# Mutating a minibinder against an MpsC domain

The target is the Na+-translocating membrane potential-generating system MpsC domain-containing protein from unclassified Bacillota, possibly just one domain of it.

Target sequence: MMRTKGQIEAEISQAILKFEKEHIGRGPEEIRAFVVADMIVVRERGVLTPAEIHLAATSDGKELIKQFRACLVQNSRMLLTSMIREITGRETVALHSDVCTSSGERVLVFCLDDDVDVLGERGKK

Starting binder, 70 residues: SEALRKELIDFLFAQIATANRWRREGLSEPGTAYQGVLAAYRVAHRMVERYATPEELRDFDRKAEEVLRQ

Structure prediction before any mutation:
Amino acid sequence: MMRTKGQIEAEISQAILKFEKEHIGRGPEEIRAFVVADMIVVRERGVLTPAEIHLAATSDGKELIKQFRACLVQNSRMLLTSMIREITGRETVALHSDVCTSSGERVLVFCLDDDVDVLGERGKK
Amino acid sequence: SEALRKELIDFLFAQIATANRWRREGLSEPGTAYQGVLAAYRVAHRMVERYATPEELRDFDRKAEEVLRQ
């Protein structure tokens, strides 16, 4: 069934939020997904605990927090890419992430093997 | 605070447990799982090292040594 870009984006954000709450034990305060051709960009707010924010006040602590959060994403790669495949039918060829310790935001970028099929864009060939 | 420190440490050990479980279940690559365990441990250790009493640090080190052998 062909879905709008917004429907797919909502499915992705809901699936990732549910995953984080169930498997990580907590989710972001806000999450939003953006489908841009063969990329999915996910922006999350409120991803750091208060203790992580305090630890990140030093440069050493900041690097430890950034590394931990990056590893968390990469250790979740198989499950996250399986969810993206289920929703979009596309394989993920790269998964990037970065957390900003001063804002508590994280970005995820799923780079796919082809454009996501969305309603109203199929005829542009 | 002590409550926030305990909350983060509990969260980090939960992540270590999850990383080991996913590795055993074939839901993650082993090298990635080991890096995730180490990264979580390093944050937990730095939190305890910086804010815990010497007694709490020694207890943490003892328990953590067992977990990291897996």

The site is largely helical. It includes the target's hydrophobic Ile24, Leu55, Leu64 and Phe68 and its polar His23, Glu52, Asp60 and Asn75. The binder meets it with helix 1, helix 2 and the loop between them.

All structures and binding outcomes here come from computation, not measurement. Each mutant is compared with the parent, the best design so far. Residues belong to the binder unless marked as the target's.

## 1. Ala19Glu

What does Ala19Glu in helix 1 do?

Result: The mutant is predicted to bind far worse. Alanine only grazes target Asn75, and with glutamate no reliable pose emerges. A long, charged side chain probably does not fit here.

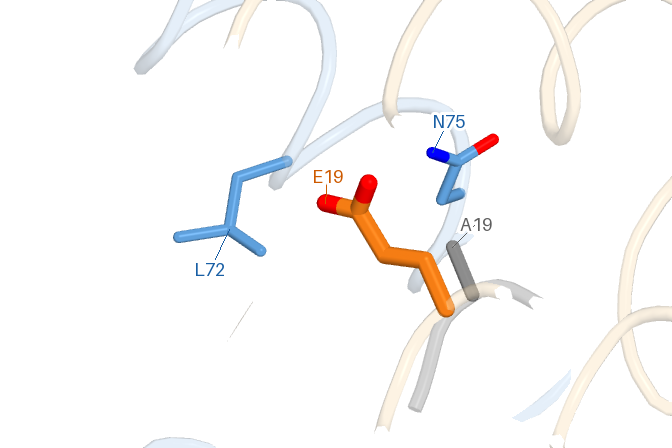
Ala19Glu near target Leu72 and Asn75, with the old side chain gray, the new one orange and target residues blue. Here and below, any dashes link polar atoms that lie close in one sampled model; the text goes by what most predictions agree on, which may be fewer bonds.

## 2. Ala19Ser

How does the smaller substitution Ala19Ser fare?

Result: Predicted binding is again far worse. Serine hydrogen-bonds to target Asn75, but the Ala33 backbone loses its bond to that residue. Together with glutamate, this suggests that the position tolerates polar groups poorly.

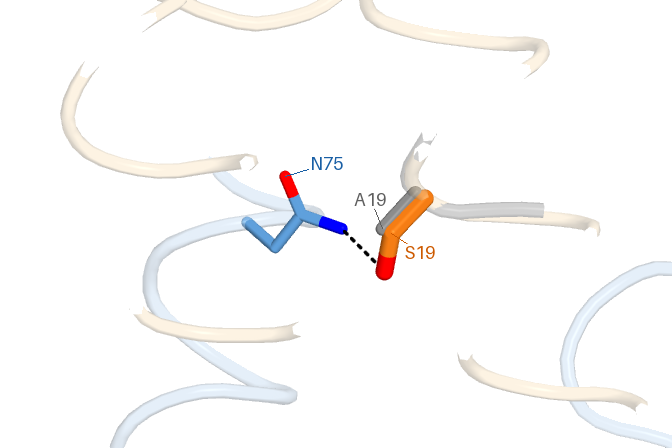
Ala19Ser beside target Asn75.

## 3. Leu12Phe

What follows from Leu12Phe in helix 1?

Result: This mutant is expected to bind far worse. Phenylalanine keeps leucine's contact with target Phe68 and reaches target Glu52, which Leu8 stops touching. The ring may crowd its neighbours, though the contacts hardly explain so large a drop.

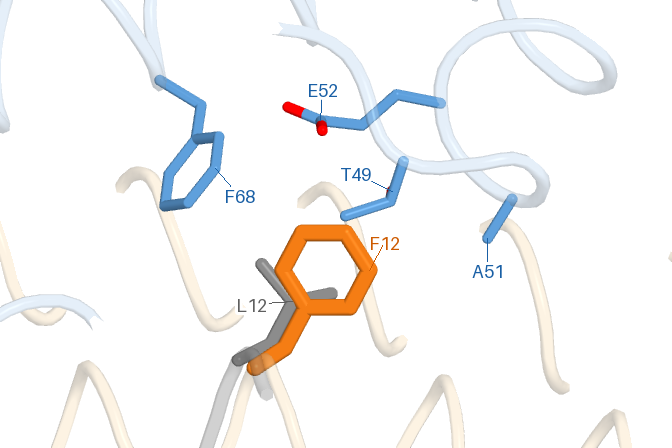
Leu12Phe with target Thr49, Ala51, Glu52 and Phe68.

## 4. Trp22Tyr

How does Trp22Tyr change helix 1's fit?

Result: The prediction is for far worse binding. Tryptophan spans target Phe19, His23, Asn75, Ser76 and Leu79. Tyrosine hydrogen-bonds to that histidine but no longer reaches the phenylalanine or serine. Elsewhere, Ser28 settles against target Asn75 and Met47 leaves target Ala51. The broader ring seems to matter more than the added bond.

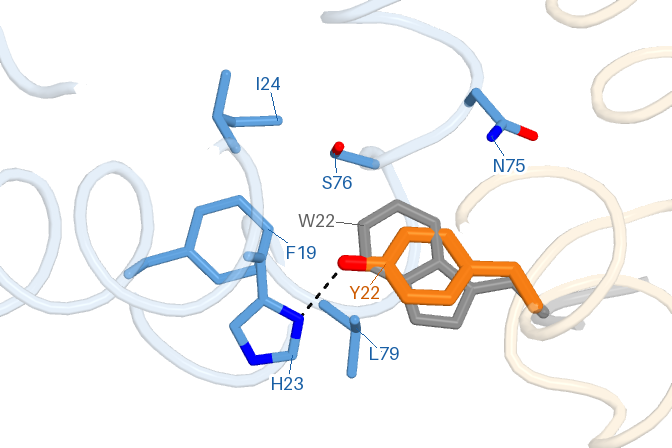
Trp22Tyr among target Phe19, His23, Ile24, Asn75, Ser76 and Leu79.

## 5. Ser28Thr

What does Ser28Thr do in the loop?

Result: The mutant is predicted to bind better and becomes the parent. Serine only brushes target Asn75 and Met78, whereas threonine hydrogen-bonds to the asparagine, as the Thr32 backbone now does too. Threonine's branched side chain may steady the loop.

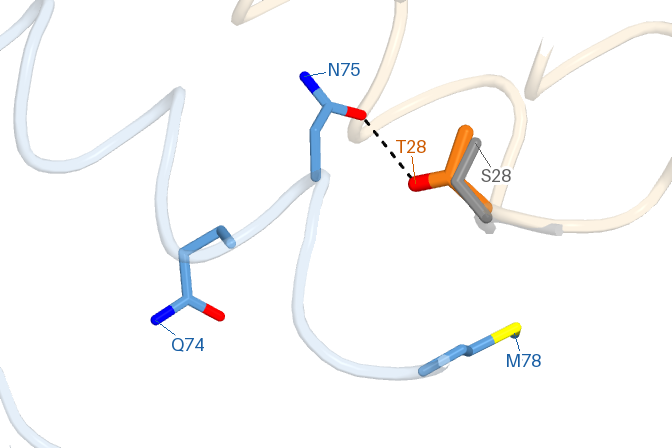
Ser28Thr with target Gln74, Asn75 and Met78.

## 6. Ala19Glu

How does Ala19Glu behave with Thr28 present?

Result: It is still predicted to bind far worse. Alanine's faint contact with target Asn75 again gives way to an uncertain pose, so the altered loop does not rescue glutamate.

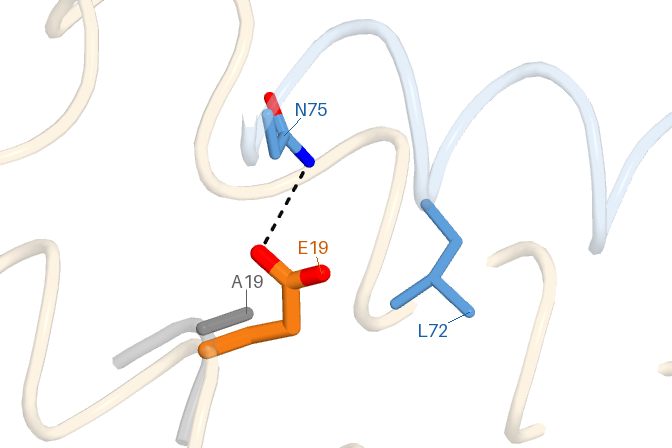
Ala19Glu near target Leu72 and Asn75.

## 7. Phe11Leu

What comes of Phe11Leu in helix 1?

Result: Predicted binding is about the same, so the parent stays. Phenylalanine lies against target Ile24 and Phe68, while leucine meets target Glu52 in a shifted pose. Glu7 and Thr18 gain hydrogen bonds to the target backbone, Gln15 loses its own, and Leu8 leaves target Ala51 and Glu52. These changes may cancel out.

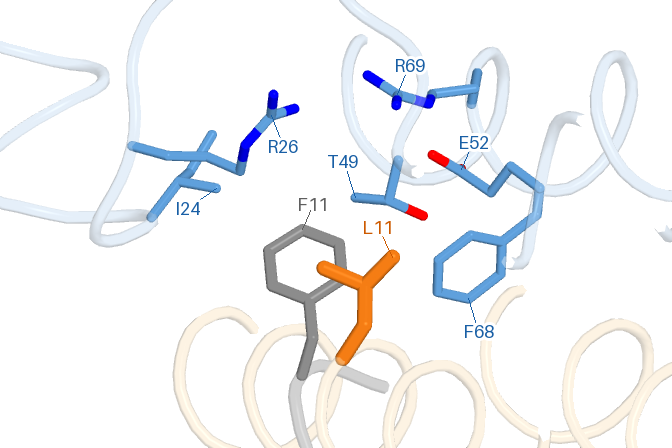
Phe11Leu with target Ile24, Arg26, Thr49, Glu52, Phe68 and Arg69.

## 8. Tyr51His

What is the effect of Tyr51His in helix 2?

Result: Computed binding barely changes. Tyrosine touches and hydrogen-bonds to target His54, while the shorter histidine makes no lasting contact. That interaction appears dispensable.

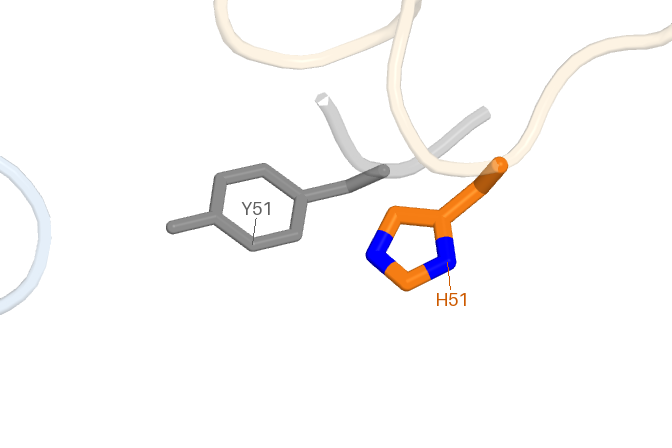
Tyr51His, with the old binder laid onto the new pose and no target residue near enough to draw.

## 9. Arg50Met

How does Arg50Met in helix 2 compare?

Result: It is predicted to bind about as well as the parent. Arginine's hydrogen bond to target Thr58 disappears, and methionine only skims target Leu55. The bond probably contributes little.

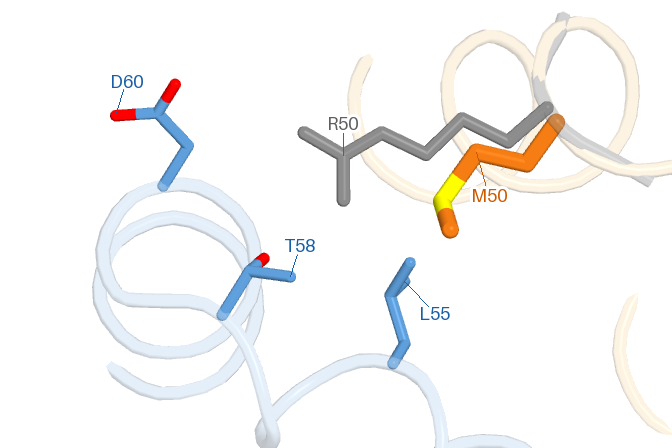
Arg50Met with target Leu55, Thr58 and Asp60.

## 10. Leu8Ser

What happens with Leu8Ser in helix 1?

Result: Expected binding holds level. Leucine rests on target Ala51 and Glu52, whereas serine touches and hydrogen-bonds to target Thr49. Phe11 gains target Arg69, and Met47 trades target Leu55 for Glu52. Hydrophobic bulk seems optional here.

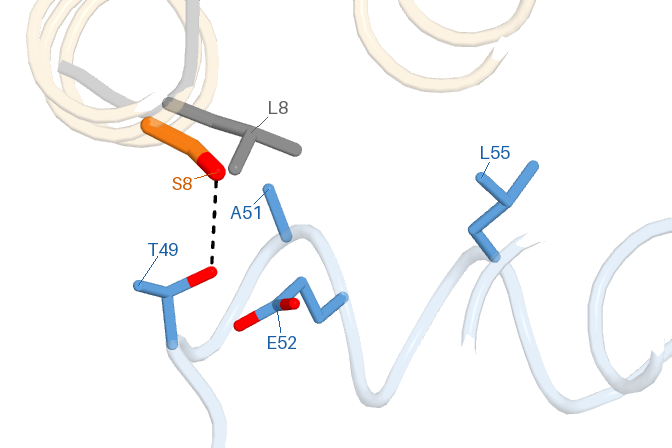
Leu8Ser with target Thr49, Ala51, Glu52 and Leu55.

## 11. Arg46Lys

What does Arg46Lys do in helix 2?

Result: The mutation leaves predicted binding essentially unchanged. Both side chains lie along target Leu55 and Leu64 and form a salt bridge with target Asp60. Either long, positive residue apparently serves.

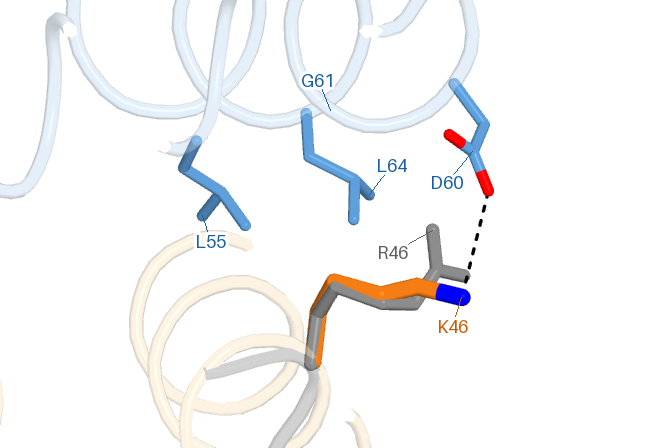
Arg46Lys with target Leu55, Asp60, Gly61 and Leu64.

## 12. Arg50Asn

How does Arg50Asn fare?

Result: Modelled binding is much like the parent's. Asparagine gives up the hydrogen bond to target Thr58 and finds no stable partner. As with methionine, a neutral replacement appears to cost little.

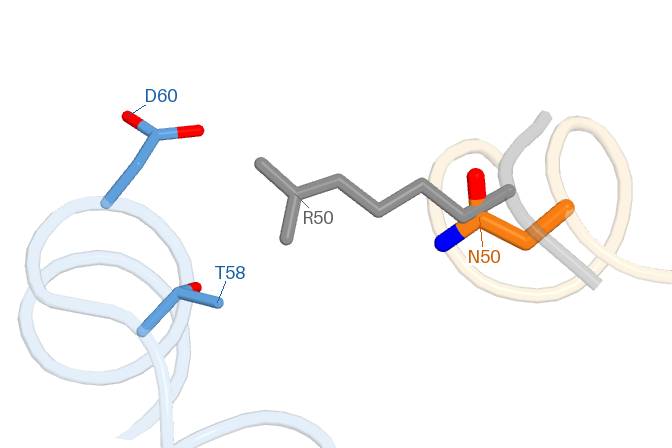
Arg50Asn with target Thr58 and Asp60.

## 13. Phe11Tyr

What does the added hydroxyl of Phe11Tyr do?

Result: The mutant is predicted to bind worse. Both rings sit against target Ile24 and Phe68, so the contacts do not explain the decline. Since leucine is tolerated, the cost may come from placing a polar group on a hydrophobic patch.

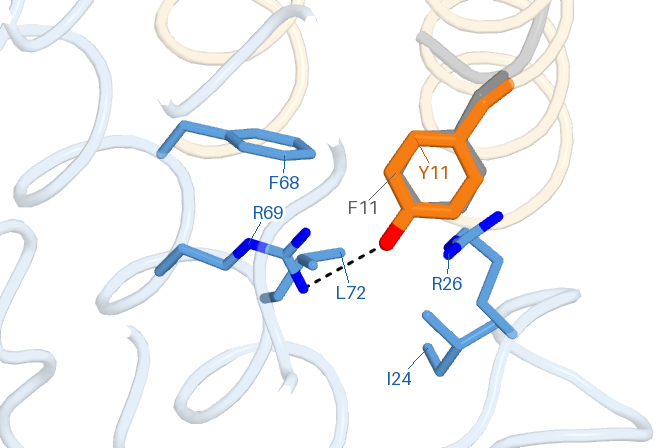
Phe11Tyr with target Ile24, Arg26, Phe68, Arg69 and Leu72.

## 14. Gln15Asn

What follows from Gln15Asn in helix 1?

Result: Predicted binding is better, and this mutant becomes the parent. Glutamine hydrogen-bonds to the backbone of target Ile24. Asparagine instead nestles against that residue, keeping contact with target Phe68 and Leu72.

The pose shifts: Leu4 reaches target His54, and Glu7 meets target Pro50 and hydrogen-bonds to the backbone of target Ala51. Leu8 leaves target Glu52, Phe11 leaves target Ile24, and Thr28 loses its bond to target Asn75. The shorter side chain may let helix 1 seat more favorably.

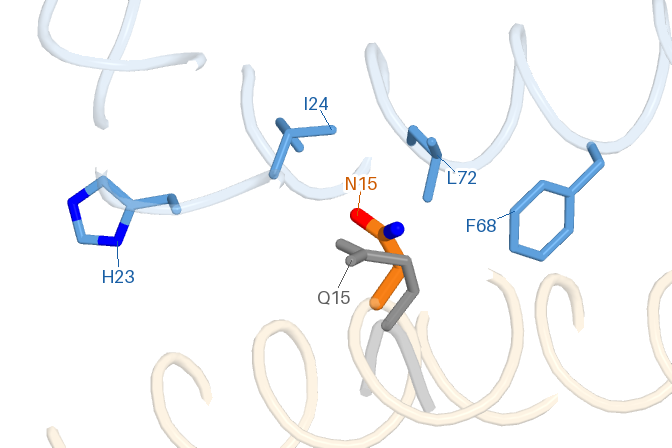
Gln15Asn with target His23, Ile24, Phe68 and Leu72.

## 15. Leu8Met

How does Leu8Met compare?

Result: The two designs are predicted to bind about equally. Position 8 moves from target Ala51 to Leu55, and Met47 loses target Ile65. As with serine, the position seems permissive.

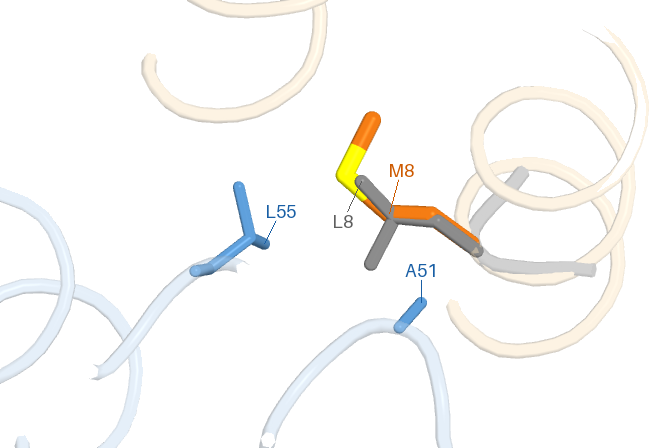
Leu8Met with target Ala51 and Leu55.

## 16. Glu7Leu

What does Glu7Leu do in helix 1?

Result: Far worse binding is predicted, with no dependable pose. Glutamate touches target Pro50 and hydrogen-bonds to the backbone of target Ala51. Leucine's side chain cannot make that bond, which may anchor the shifted helix.

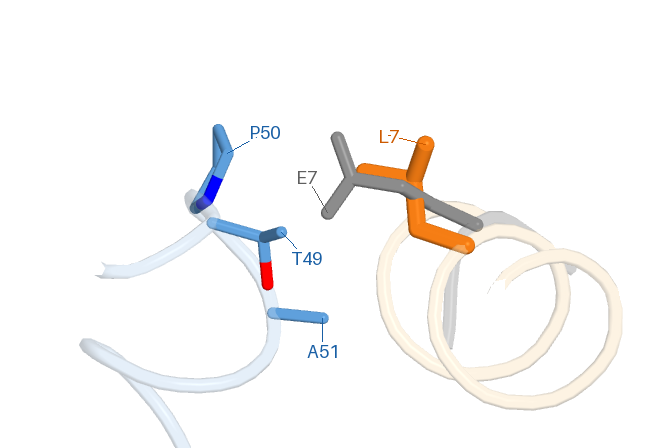
Glu7Leu by target Thr49, Pro50 and Ala51, with the mutant laid onto the parent's pose.

## 17. Arg50Glu

What comes of the charge reversal Arg50Glu?

Result: This mutant is expected to bind worse. In the current parent, arginine forms a salt bridge with target Asp60. Glutamate makes no persistent contact, and Asn15 loses target Ile24. Neutral replacements are tolerated in the earlier parent, so charge repulsion is plausible, though the lost bridge may also count.

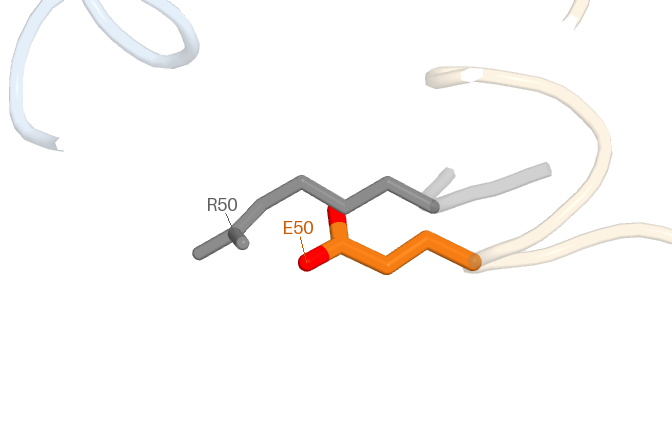
Arg50Glu, with the old binder laid onto the new pose and no target residue near enough to draw.

## The final design

The best design carries Ser28Thr and Gln15Asn. It is predicted to bind far better than the start, with a confidently modelled interface.

Final sequence: SEALRKELIDFLFANIATANRWRREGLTEPGTAYQGVLAAYRVAHRMVERYATPEELRDFDRKAEEVLRQ

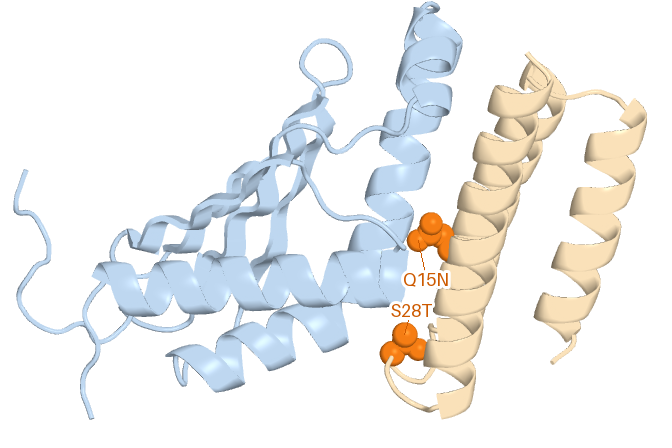
The final complex, with the target pale blue, the binder pale orange and the changed side chains as orange spheres.

## What this target wants

The predictions favor hydrophobic cover for target Phe68, supplied by Phe11, Leu12, Val43, Ala44 and Met47, with Val43 and Met47 also covering target Leu64. They favor a broad tryptophan at 22, a small, nonpolar alanine at 19 and a compact asparagine at 15. Position 7 appears to need a hydrogen-bond acceptor such as glutamate for the backbone of target Ala51. Threonine is preferred at 28, although its bond to target Asn75 does not persist in the final pose.

Positions 8 and 51 tolerate the substitutions tried, 46 accepts arginine or lysine, and 50 accepts positive or neutral residues, though these alternatives were mostly tested in the earlier pose. The predictions argue against polar groups at 19, tyrosine at 11 or 22, phenylalanine at 12, leucine at 7 and a negative charge at 50, near target Asp60.